A loop phenylalanine, close to strands bearing small alanine and valine side chains, is the most distinctive residue of this site. The target is a DUF736 domain-containing protein from an unclassified Bosea, possibly just one domain of it, and the binder is a nanobody.

Target sequence: MIDIGSFQQSGDGYVGTLTTLSTTAELTFEPFERQSDKAPDFRILHAGREVGGAWRRQSKAGVAFLSVAIQDPSFPCPVRAALFQPRTPKSKSWPLVWDRSGTRD

Starting nanobody: EVQLVESGGGLVQPGGSLRLSCTASGMISNIYLMGWYRQAPGNQRELAATINSGGDALYADSVKGRFTISRDKNTVYLQMNSLKPEDTAVYYCHLLRMGRGAYLKDYWGQGTQVTVSS

The two are predicted to dock like this:
């Protein structure tokens, strides 16, 4: 697992930075009024343009996270990542985490 | 496949201590959380303690100050002090792994019995 971003809560959403070897982009997770069961709970914006979505998820044990998908023409495929809760009680950083290995369940 | 093996349960008097351990084996990558849940007869399984990959712990209110969770690589420990009859339960090791597509998957041990009685 690799951190590819750091976000802070901002209102009912999140603001932060996607950081990869070739990309640094400020992203906003904006709450989204869902129109269907498959619609995201957040739309993800870059410079006011929608680049992805995020869905509220829970593990079977009830551990909450966001499932994140980000698309851009420069990506060979959509980036799939998870936004996790802060690692420490004092941290305000919500890490965006990516699975480099592609490990199967 | 991930396998979890617990040990350290048993019978102890009130006020006593036990130390549980759980070792994960198999394809162990991308571990997000390890922890302990417990289930008394007739009740739902409930959280006792978790520890994240950064070493930060979260405890149920009922065990705060008495239980300490720690982790060394693929092994998680639960030090249980000042045990009470209410702590009597089957204790399950829990591992949460980030799988493909950035989803979390739960893995559970078979459980180890802890009995606190005089």
């Amino acid at each position: 697992m690799i951190d590819i971003g750091s976000f802070q809560q901002s209102g009912d959403g999140y603001v932060g930075t996607l950081t990869t070897l070739s990309t640094t982009a400020e992203l906003t997770f904006e709450p989204f009024e869902r129109q269907s069961d498959k619609a995201p709970d957040f739309r993800i914006l870059h410079a006011g343009r929608e680049v992805g979505g995020a869905w509220r998820r829970q593990s079977k044990a009830g551990v909450a996270f966001l499932s994140v998908a980000i698309q851009d023409p420069s990506f060979p495929c959509p980036v799939r990542a998870a936004l996790f809760q802060p690692r420490t009680p004092k941290s305000k950083s919500w890490p965006l985490v990516w699975d480099r290995s592609g490990t199967r369940d | 496949e991930v396998q979890l093996v617990e040990s350290g349960g048993g019978l102890v008097q009130p006020g006593g201590s036990l130390r549980l351990s759980c070792t994960a084996s198999g394809m162990i990558s991308n571990i997000y959380l390890m922890g302990w849940y417990r289930q008394a007869p007739g009740n739902q399984r409930e959280l006792a303690a978790t520890i994240n990959s950064g070493g930060d712990a979260l405890y149920a209110d009922s065990v705060k100050g008495r239980f300490t969770i720690s982790r060394d690589k693929n092994t998680v420990y639960l030090q249980m002090n000042s045990l009470k009859p209410e702590d009597t339960a089957v204790y399950y090791c829990h591992l949460l792994r980030m799988g493909r597509g950035a989803y979390l998957k739960d893995y559970w041990g078979q459980g180890t019995q802890v009995t606190v009685s005089s």

All structures and binding changes here come from computation, not experiment. Numbering is sequential along each chain and follows no antibody scheme. Each round mutates the parent, the best design so far.

## Round 1: A102P

Binder A102, in CDR3, rests against target strand residues A81 and A82. With proline there, computed binding goes down and no reliable pose emerges. Proline's restricted backbone may keep the loop from lying along the strand.

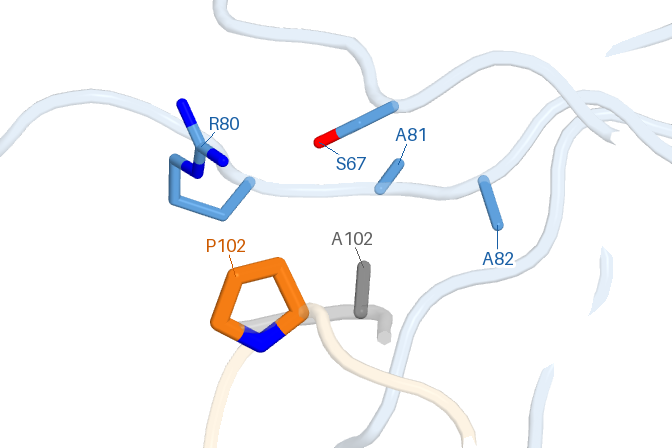
A102P overlaid on the parent's pose near target R80, A81 and A82, with the old side chain gray, the new one orange and target residues blue. The close-ups each come from a single predicted structure, whose polar contacts are dashed; a bond that most other predictions lack is treated as absent in the text.

## Round 2: Y32F

In CDR1, Y32 leans on the target's loop phenylalanine, F84. The Y32F variant scores below the parent and cannot be placed with confidence. Only a hydroxyl is removed, and the known contacts do not explain the drop.

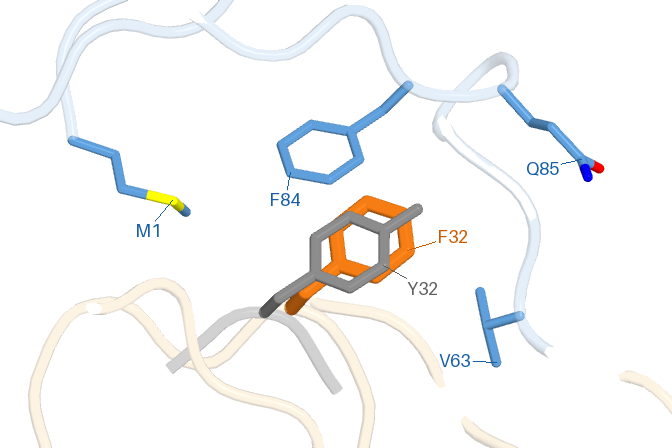
Y32F with target M1, V63, F84 and Q85.

## Round 3: I31V

Neighboring binder residue I31 only grazes target M1. Shortening it to valine leaves predicted affinity about level, and the parent stays. Valine grazes M1 too, so the missing carbon probably contributes little.

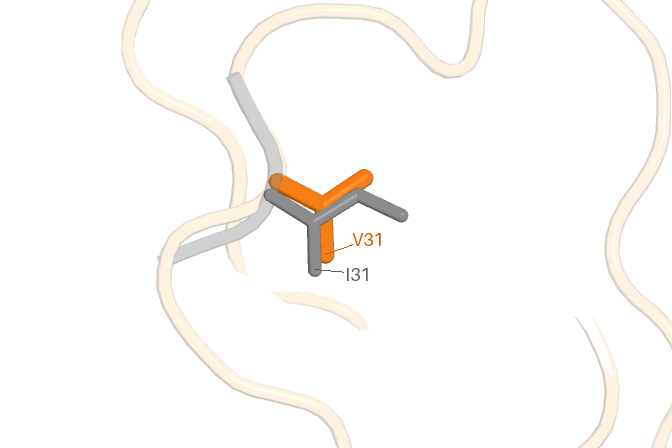
I31V, with no target residue near enough to draw.

## Round 4: Y32M

Methionine replaces the binder tyrosine that lies against target F84. Predicted affinity increases, and Y32M is carried forward.

M32 contacts target M1, F84 and V97. Binder L33 and L96 now reach F84 as M98 leaves it, and binder A102 trades target A82 for R80. A flexible chain may let the nonpolar residues settle around F84 more readily than a rigid ring does.

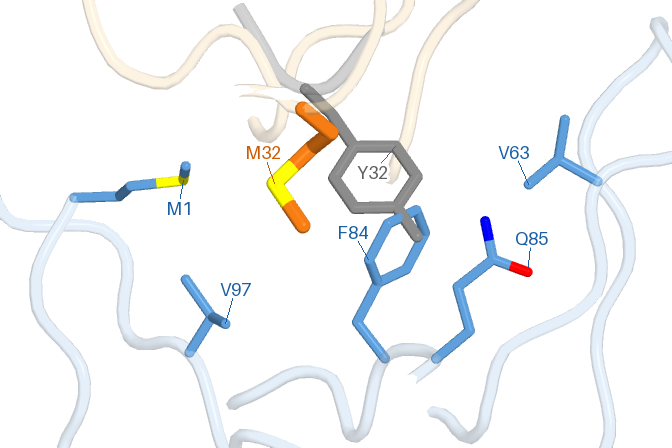
Y32M among target M1, V63, F84, Q85 and V97.

## Round 5: L104M

Binder L104, in CDR3, sits against target F65 and F84. On mutation to methionine, computed binding goes up sharply, and the variant becomes the parent.

M104 keeps the same partners. In CDR2, N52 gains a hydrogen bond to the backbone of target P86, and D56 meets target P89. Binder M32 loses target V97, and binder A102 loses R80. The likely advantage is fit, since an unbranched chain with a polarizable sulfur can adapt to aromatic rings.

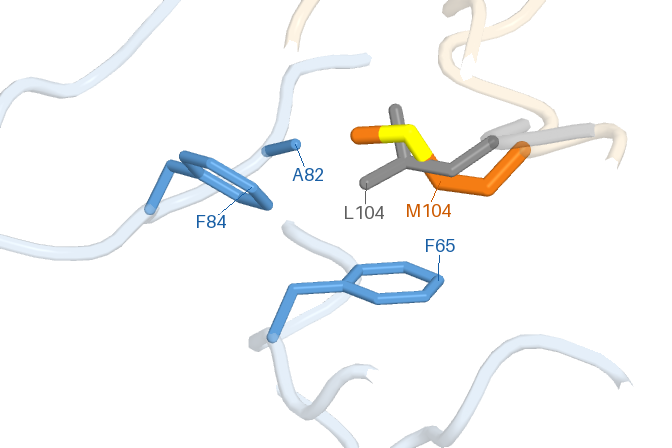
L104M beside target F65, A82 and F84.

## Round 6: N52D

Binder N52 is hydrogen-bonded to the backbone of target P86. With aspartate in its place, the design scores far below the parent.

D52 lies against target R87 without forming a salt bridge. Binder S53 loses its hydrogen bond to R87, and binder D56 leaves P89. A charge that is costly to strip of water and repelled by backbone carbonyls may unsettle this contact with the loop.

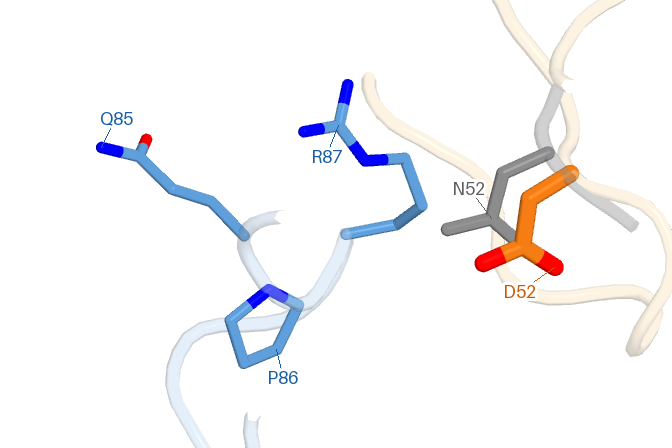
N52D next to target Q85, P86 and R87.

## Round 7: Y103D

Binder Y103 has no stable target contact in the current parent. Mutating it to aspartate decreases predicted affinity. D103 finds no lasting partner either, while the backbone hydrogen bond of binder N52 moves from target P86 to R87. The contacts offer no clear cause, though an effect on CDR3 shape is possible.

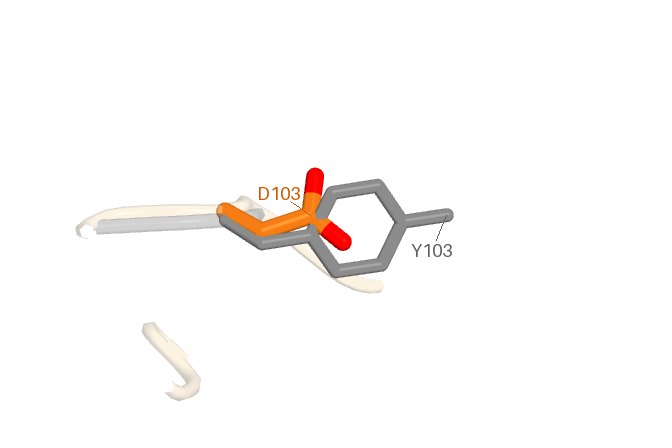
Y103D, with no target residue within drawing range.

## Round 8: G99T

G99 in the binder's CDR3 brushes target D99 and D105. Computed binding goes down with threonine. T99 only skims target D99, and binder N52 gains a hydrogen bond to the R87 backbone. A short side chain that branches next to the backbone may constrain the loop without adding useful packing.

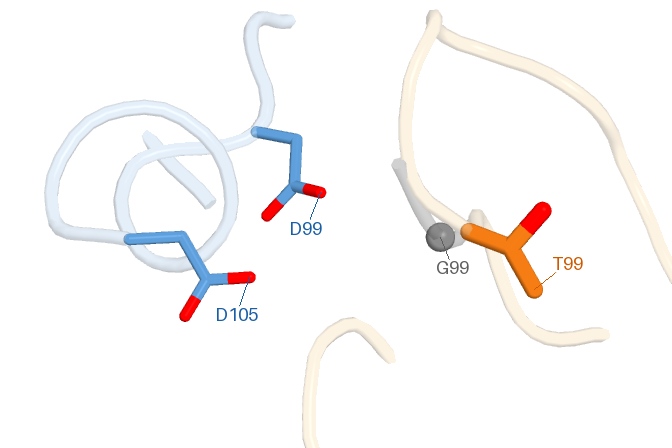
G99T near target D99 and D105.

## Round 9: G99L

The same binder glycine, at the edge of target D99 and D105, becomes leucine. This variant scores above the parent and replaces it.

L99 lies against target D105, and binder K105 gains both packing and a salt bridge with that aspartate. Binder R100 forms a backbone-to-backbone hydrogen bond with target T103. Leucine's longer nonpolar side chain may steady the target's C-terminal tail so that these polar contacts can form.

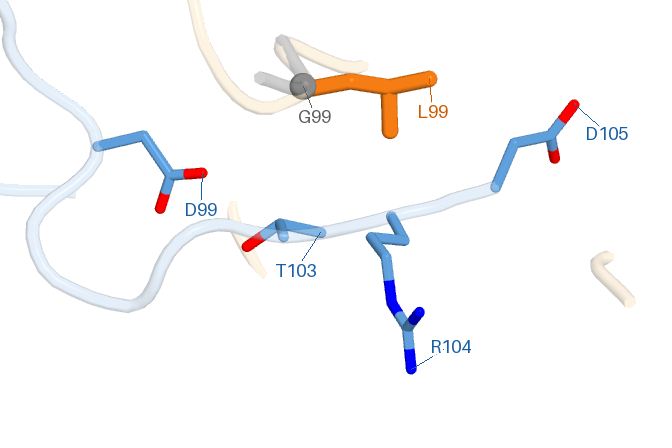
G99L with target D99, T103, R104 and D105.

## Round 10: H94M

At the base of CDR3, H94 touches target A61. Predicted affinity is essentially unchanged by methionine, so the mutation is not kept. M94 covers the same alanine, joined by binder framework residue Y37. Either side chain appears adequate for so small a partner.

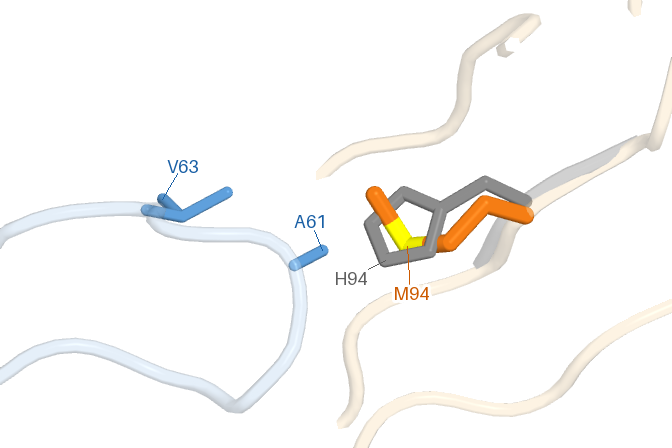
H94M beside target A61 and V63.

## Round 11: M98F

Binder M98 nestles among target M1, V97, W98 and D99. Substituting phenylalanine brings a large decrease in predicted affinity. The nanobody adopts a different pose, with F98 against target W55, R57 and S67. The original niche probably cannot take a broad, rigid ring.

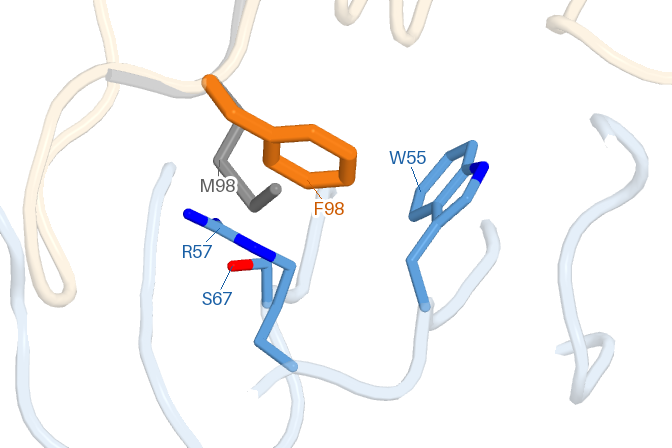
M98F with target W55, R57 and S67, the parent superimposed on the variant's pose.

## Round 12: G55Y

G55, in CDR2, makes only glancing contact with target R87. The tyrosine variant scores about even with the parent and is set aside. Y55 holds no persistent contact with the target, suggesting that the added ring faces solvent.

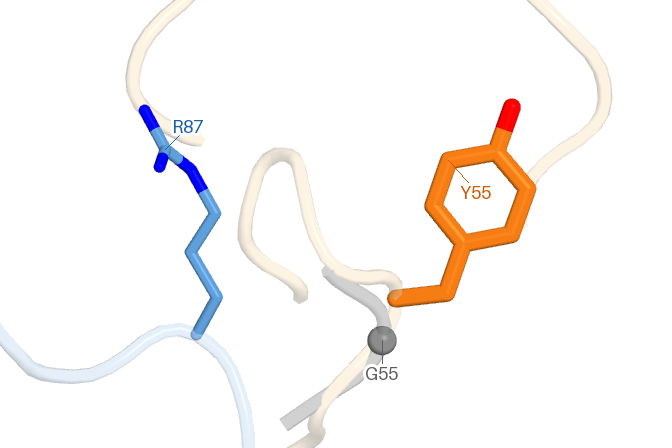
G55Y near target R87.

## Round 13: L99E

Glutamate takes the place of binder L99, which rests on target D105. Computed binding goes down.

E99 merely brushes target D99. Hydrogen bonds disappear between binder N30 and target T103, binder N52 and target Q85, and the binder R100 backbone and target D99, although binder Y37 gains contact with A61. Repulsion from target aspartates D99 and D105, together with the lost leucine packing, is a plausible cause.

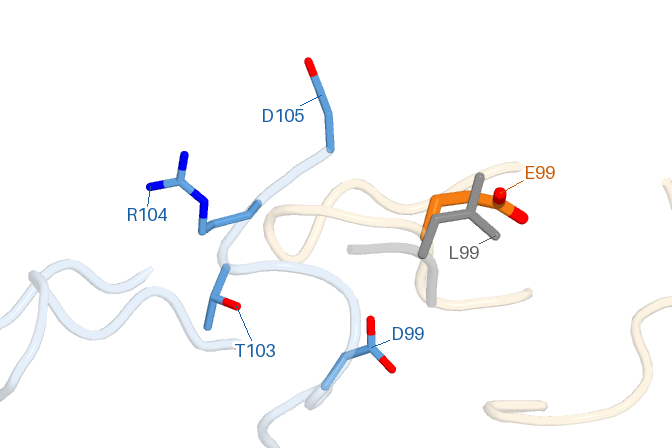
L99E with target D99, T103, R104 and D105.

## Round 14: M104W

Binder M104, which contacts target F65 and F84, is enlarged to tryptophan. Predicted affinity decreases steeply, and no dependable pose is found. Space beside the phenylalanines seems limited, favoring a slender chain over a bulky indole.

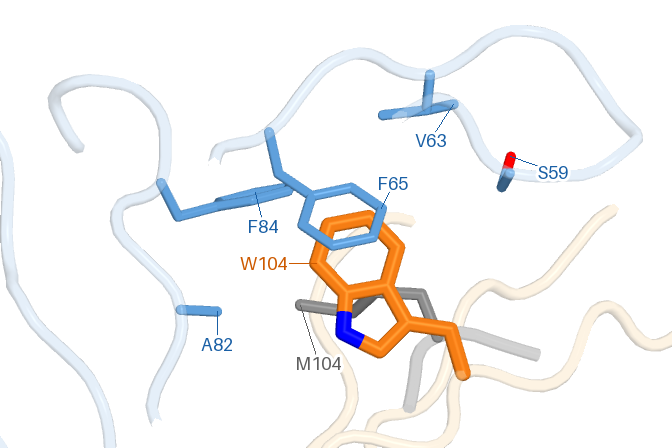
M104W overlaid on the parent's pose among target S59, V63, F65, A82 and F84.

## Round 15: N52V

Binder N52 now hydrogen-bonds to target Q85 and the P86 backbone, and lies against R87. With valine, computed binding holds roughly steady, and the parent is retained.

V52 packs against Q85 and R87. Binder L33 loses target V63, binder M98 loses M1, and binder S53 no longer bonds to R87. Nonpolar packing can apparently stand in for asparagine's hydrogen bonds, which points to charge as the problem with N52D.

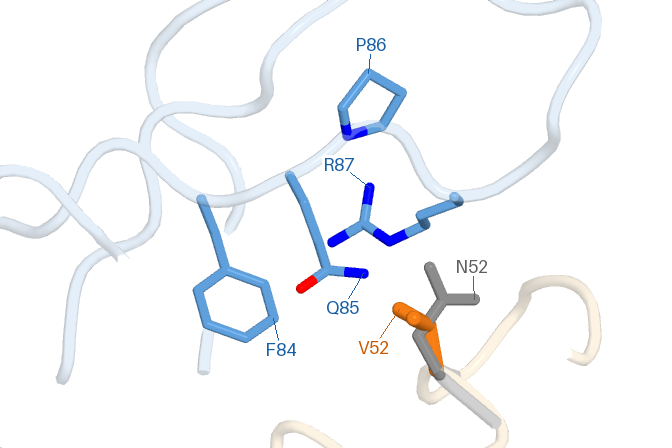
N52V alongside target F84, Q85, P86 and R87.

## Round 16: M32Y

Binder M32, in contact with target M1 and F84, reverts to tyrosine. The variant scores far below the parent.

Y32 touches the same residues, but binder M98 displaces L33 at F84, and binder N52 loses its hydrogen bonds to Q85 and P86. Binder Y37 and D106 gain contact with target A61 and S59, respectively. As in round 4, the ring seems to alter how its neighbors pack around F84.

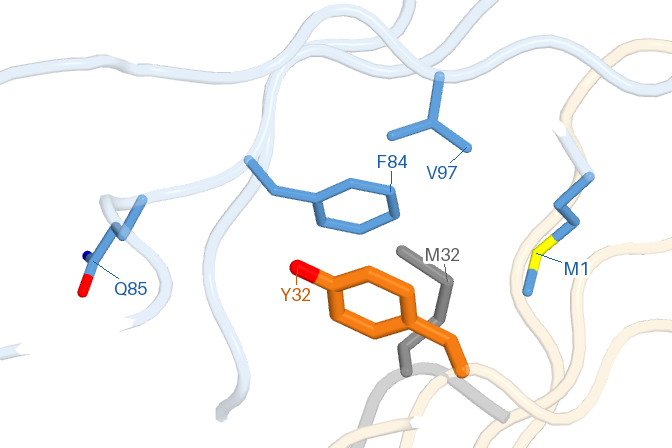
M32Y with target M1, F84, Q85 and V97.

## The resulting design

The best design comes from round 9 and carries Y32M, G99L and L104M. Its predicted affinity is far above that of the start, and its interface is modelled with confidence.

Final nanobody: EVQLVESGGGLVQPGGSLRLSCTASGMISNIMLMGWYRQAPGNQRELAATINSGGDALYADSVKGRFTISRDKNTVYLQMNSLKPEDTAVYYCHLLRMLRGAYMKDYWGQGTQVTVSS

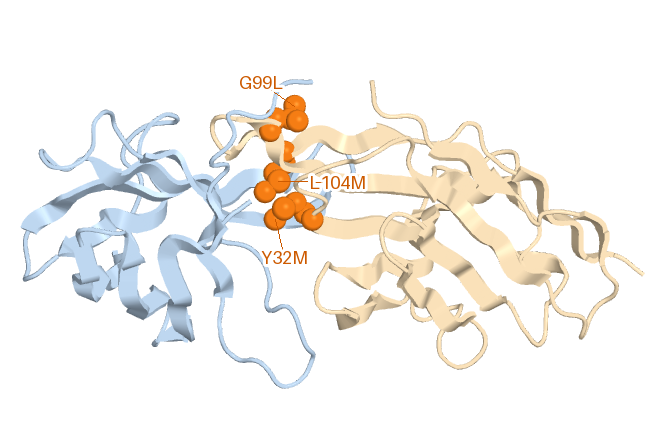
The whole final complex, with the target pale blue, the binder pale orange and the mutated side chains as orange spheres.

## What the predictions favor

The predictions favor flexible nonpolar side chains around target F84 and its neighbors M1, V63, F65 and V97. Methionine does best among the residues tried at binder positions 32, 98 and 104, with L33 and L96 completing the cluster. At the target's tail, leucine is preferred at binder position 99, alongside the backbone bonds of binder R100 and the salt bridge from binder K105 to target D105. Binder position 52 suits a compact neutral residue, asparagine or valine, against target Q85 to R87. Binder H94, D106 and W108 cover target A61, and binder positions 31, 55 and 94 tolerate the mutations tried.

On the binder, the predictions argue against aromatic rings at 32, 98 and 104, acidic residues at 52, 99 and 103, threonine at 99, and proline at 102, where alanine lies along the target strand.